The surface our binder covers is mostly helical, with a hydrophobic middle and polar and charged side chains around the rim. It belongs to an NYN domain-containing protein from Arabidopsis.

Here is the target sequence: MAFEPENLMKASTEVFWYIDDCKVPDDIRPFYAVDNIKSALNKNGYCGRLTITVYGDYESQKNTFKVLRYAGVDIVNRPAGNKDERVAEIIVDVFSWAMNRLGESNLMIISEDFSGVSAFVRAIQKLHYARRCNILLAQPQFASGPILNVIGNQWLWTSLAAGGDPEPKSRYRSPLT

And here is our starting minibinder: MLDEEERRGLYRLVRRAVRMARDGASRSSIVRFLESFRNSDFSSLFPLLLDFIFDFHDVFSRQRRR

The binder has 66 residues, so any higher number belongs to the target. Binder helix 1 lies across V92, S96 and N100, while helix 3 covers F95, M99 and A119 and meets the basic R122 and K126. None of these binders has been made or tested; structures and outcomes alike are predictions. Each design is built on, and compared with, the best so far, which we call the reference.

## Design 1

We begin in helix 1 with L10Q+Y11R. L10 only grazes S96, M99 and N100, while Y11 rests on V92 and S96. The pair is computed to be unfavorable. R11 keeps S96 but lets go of V92, so we may be missing the ring's hydrophobic cover.

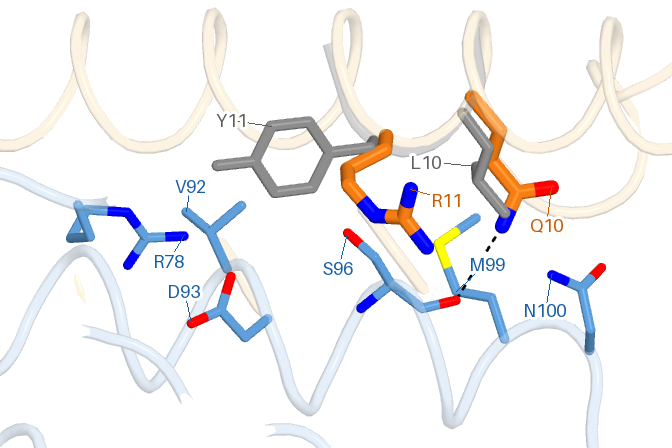
L10Q+Y11R near target V92, S96 and M99, with old side chains gray, new ones orange and target residues blue. The close-ups each come from a single predicted structure, whose polar contacts are dashed; a bond that most other predictions lack is treated as absent in the text.

## Design 2

Next, R15Y+F52I. R15 in helix 1 touches V92, and F52 in helix 3 sits among F95, M99, K126 and R131. This is computed to be strongly unfavorable. No reliable binding arrangement emerges, so contacts cannot tell us which change is responsible.

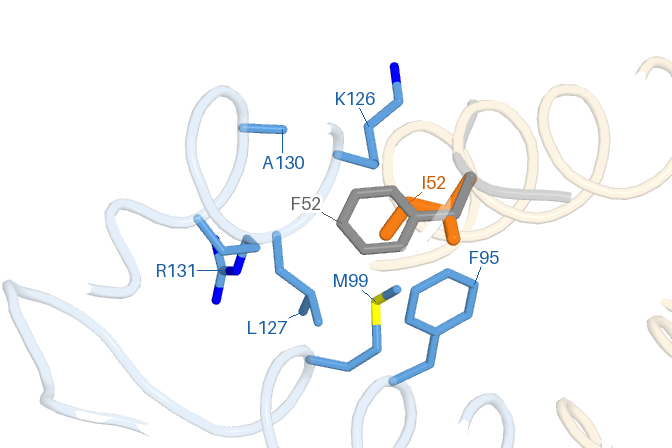
F52I beside target F95, M99, K126 and R131.

## Design 3

Y11H+V14W+R15W changes three helix 1 residues that touch V92, the first two also meeting S96. Together they are computed to be highly unfavorable. The binder cannot be placed with confidence; perhaps two tryptophans are too bulky for this face.

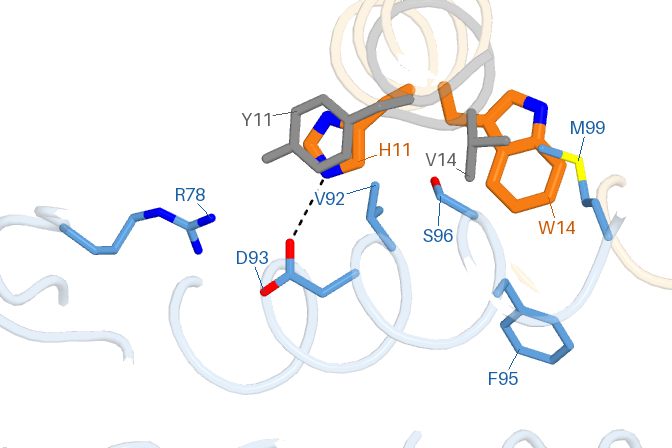
Y11H+V14W around target V92, F95 and S96.

## Design 4

Now consider L2F+R7Q, early in helix 1. L2 lies against N100 and makes a backbone hydrogen bond to it, while R7 hardly reaches it. The result is computed to be favorable, and both changes enter the reference. F2 keeps the old contacts, and Q7 hydrogen-bonds to N100 and the S96 backbone. An amide plausibly suits this polar edge, though we cannot divide the credit.

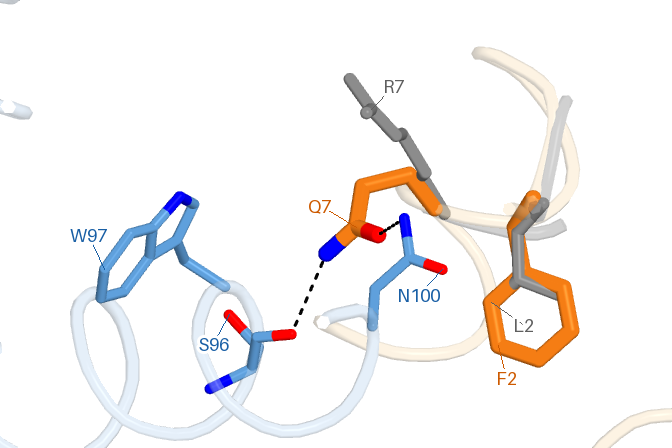
L2F+R7Q with target S96, W97 and N100.

## Design 5

Over in helix 3, we have L45D+F56V+Q63K. L45 brushes M99, Q63 brushes V117, and F56 nestles against I91, A119, R122 and A123. The combination is computed to be very unfavorable. The binder shifts, D45 pairs with R131, and K63 grazes D84. V56 retains only I91, suggesting that lost packing outweighs the new salt bridge.

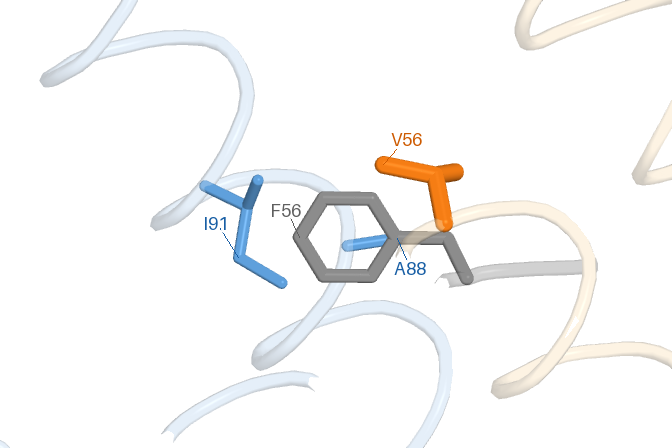
F56V next to target A88 and I91.

## Design 6

D55F+F56V removes that same ring and adds one at D55, which lies along R122 and forms a salt bridge with K126. This too is computed to be strongly unfavorable. F55 reaches F95, R122, A123 and K126, but V56 touches only F95, and the hydrogen bonds from F2 and Q7 disappear. Apparently the new ring cannot make up for the charge and the old ring.

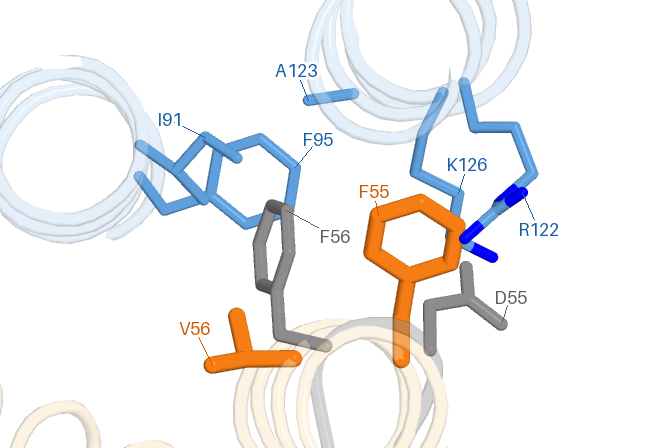
D55F+F56V among target F95, R122, A123 and K126.

## Design 7

V14T+R22N+F60S puts small polar side chains where the binder meets V92, A88 and A119, respectively. The effect is computed to be sharply unfavorable. We get no trustworthy pose to inspect, though losing hydrophobic surface on both helices is a reasonable suspect.

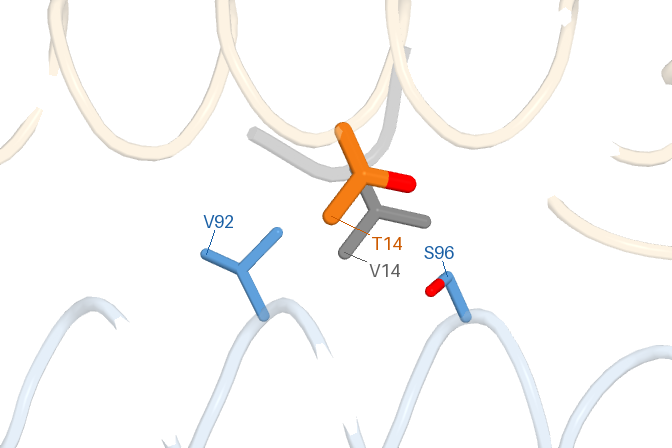
V14T beside target V92 and S96.

## Design 8

Take M1S+D51Y+F56W. The terminal M1 skims N100, D51 in helix 3 pairs with K126, and F56 occupies its site by I91 and A119. By a wide margin, the design is computed to be unfavorable. The binder sits differently: S1 has no stable partner, Y51 only grazes R122, and W56 hydrogen-bonds to D84 while touching V87, A88, I91 and A119. The lost salt bridge or the larger ring could be the cause.

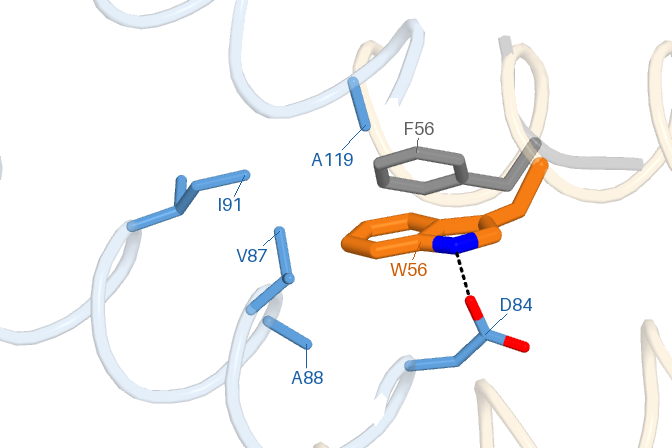
F56W with target D84, V87, I91 and A119.

## Design 9

V14L+V31Y+V59Y makes one change in each helix. V14 touches V92 and S96, V31 has no lasting target contact, and V59 touches S118 and A119. This set is computed to be favorable, and we carry all three forward. L14 keeps the same partners, Y31 stays off the interface, and Y59 spans D84, V117 and A119, hydrogen-bonding to D84. Tyrosine's reach and hydroxyl offer a likely explanation, although the other changes may contribute.

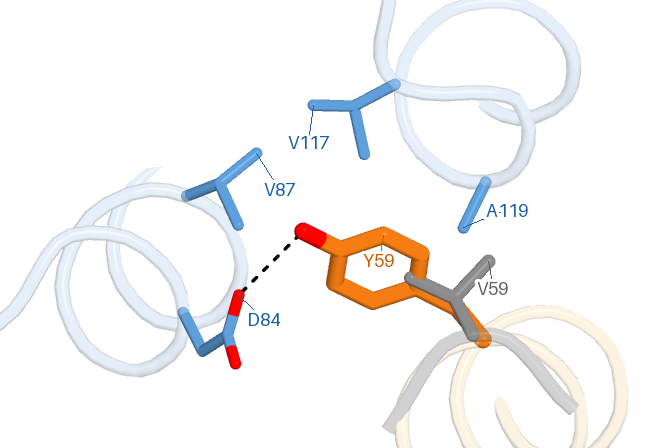
V59Y near target D84, V117 and A119.

## Design 10

On this new reference comes D55L+F60Y, both in helix 3. D55 still meets R122 and K126, and F60 now leans on D84. The outcome is computed to be unfavorable. L55 touches R122 but cannot pair with K126, and Y60 scarcely reaches A88. Binder D58 picks up a salt bridge with R122, seemingly too little compensation.

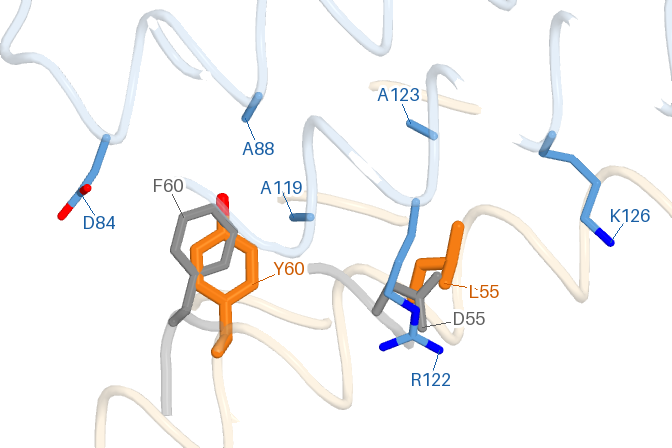
D55L+F60Y with target D84, A88, R122 and K126.

## Design 11

D55W+Y59V replaces the acid paired with K126 and the tyrosine bonded to D84. It is computed to be heavily unfavorable. W55 rests on R122, and V59 makes only glancing contact with A119. Giving up two polar links at once probably explains the cost.

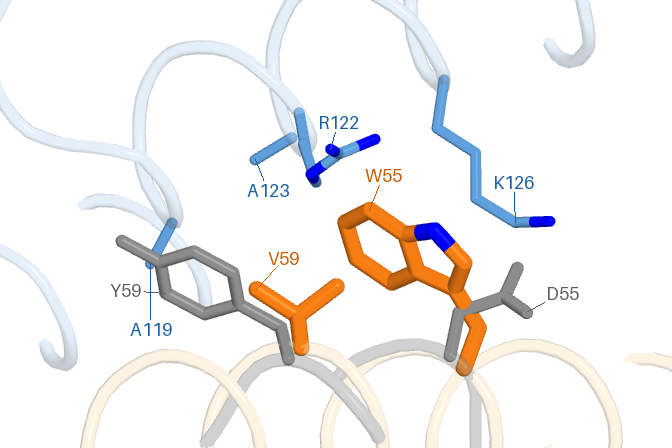
D55W+Y59V near target A119, R122 and K126.

## Design 12

Back to helix 1 for F2L+L10Y. F2 currently covers M99 and N100, and L10 covers S96 and M99. These changes are computed to be unfavorable. L2 keeps just the backbone bond to N100, Y10 keeps M99, and Q7 loses its bond to N100. Our best guess is a looser fit at this end.

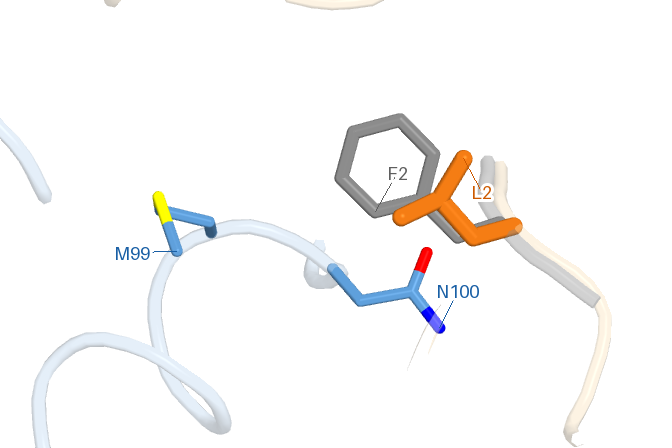
F2L beside target M99 and N100.

## Design 13

What about L10R+F52L+D55V? L10 lies on S96 and M99, F52 on I91 and F95, and D55 pairs with K126. The trio is computed to be strongly unfavorable. R10 hydrogen-bonds to N100 and the M99 backbone, but F2 loses contacts there. L52 retains only F95, and V55 touches A119. The missing acid is again a suspect, though not the only one.

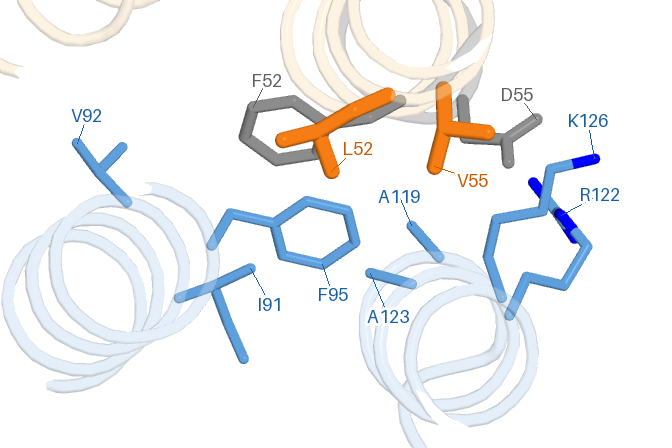
F52L+D55V among target I91, F95, A119 and K126.

## Design 14

Q7H+D55L changes the glutamine bonded to S96 and N100, along with the partner of K126. Here the effect is computed to be very unfavorable. H7 preserves the bond to the S96 backbone but not the one to N100, and L55 simply lies against R122. Touching these polar residues seems a poor substitute for bonding to them.

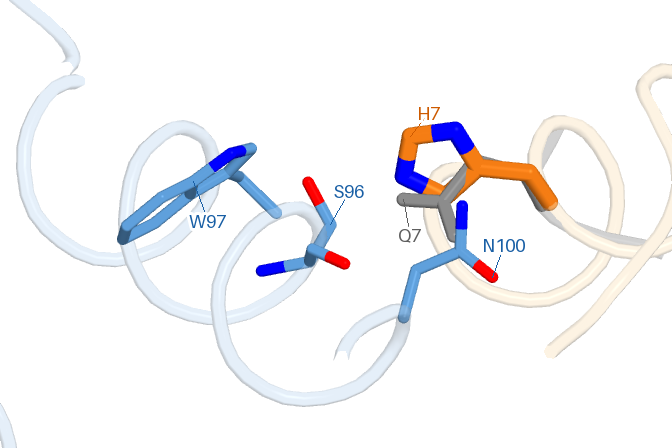
Q7H with target S96, W97 and N100.

## Design 15

Now Y11D+L14V+F60M. Y11 and L14 both cover V92 and S96, Y11 also hydrogen-bonds to R78, and F60 touches D84. Against the reference, this is computed to be highly unfavorable. D11 bonds to S96 but leaves V92 and R78, V14 keeps only V92, and M60 stays on D84. Thinner packing along helix 1 is the likely problem.

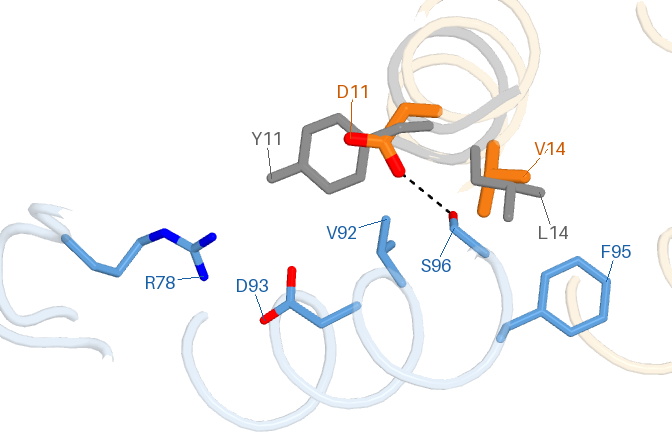
Y11D+L14V around target R78, V92 and S96.

## Design 16

In helix 3, L45D+F52V changes a leucine resting on M99 and a phenylalanine resting on I91 and F95. The pair is computed to be favorable and joins the reference. D45 keeps M99 and adds a salt bridge with R131, while V52 meets F95, A123 and K126. Charge pairing and a better fit may both help. L45D also appears in design 5, which suggests the trouble there comes from its companions.

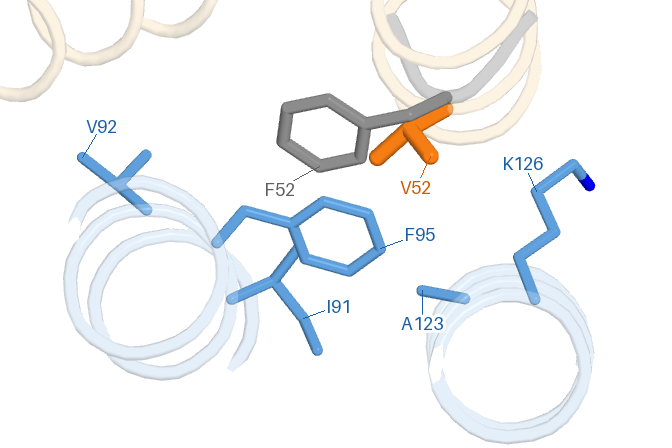
F52V beside target F95, A123 and K126.

## What this target wants

Design 16 is our overall best. It carries L2F+R7Q+V14L+V31Y+L45D+F52V+V59Y and is computed to be far more favorable than the start, with a confidently predicted interface.

Its sequence is: MFDEEEQRGLYRLLRRAVRMARDGASRSSIYRFLESFRNSDFSSDFPLLLDVIFDFHDYFSRQRRR

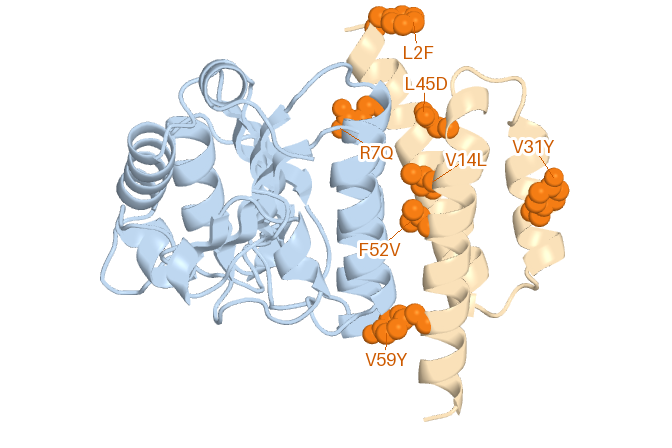
The whole final complex, with the target pale blue, the binder pale orange and side chains that differ from the start as orange spheres.

The predictions favor a hydrophobic center. On the binder, that means Y11, L14 and V18 over V92; L10, L48 and L49 against M99; and a nonpolar residue at 52 facing F95, where valine can suffice. Phenylalanine at 56 covers I91 and A119.

Around that center, they favor matched polar partners: glutamine at 7 near S96, arginine at 22 facing E85, tyrosine at 59 bonding to D84, and aspartates at 45, 51 and 55 along the target's basic edge of R122, K126 and R131.

Because the changes come in groups, the warnings are inferences. Still, the predictions argue against losing the tyrosine at 11, putting threonine or tryptophan at 14, and shrinking or enlarging F56. Most consistently, they favor keeping the acid at 55, since every design that makes it hydrophobic is computed to be unfavorable.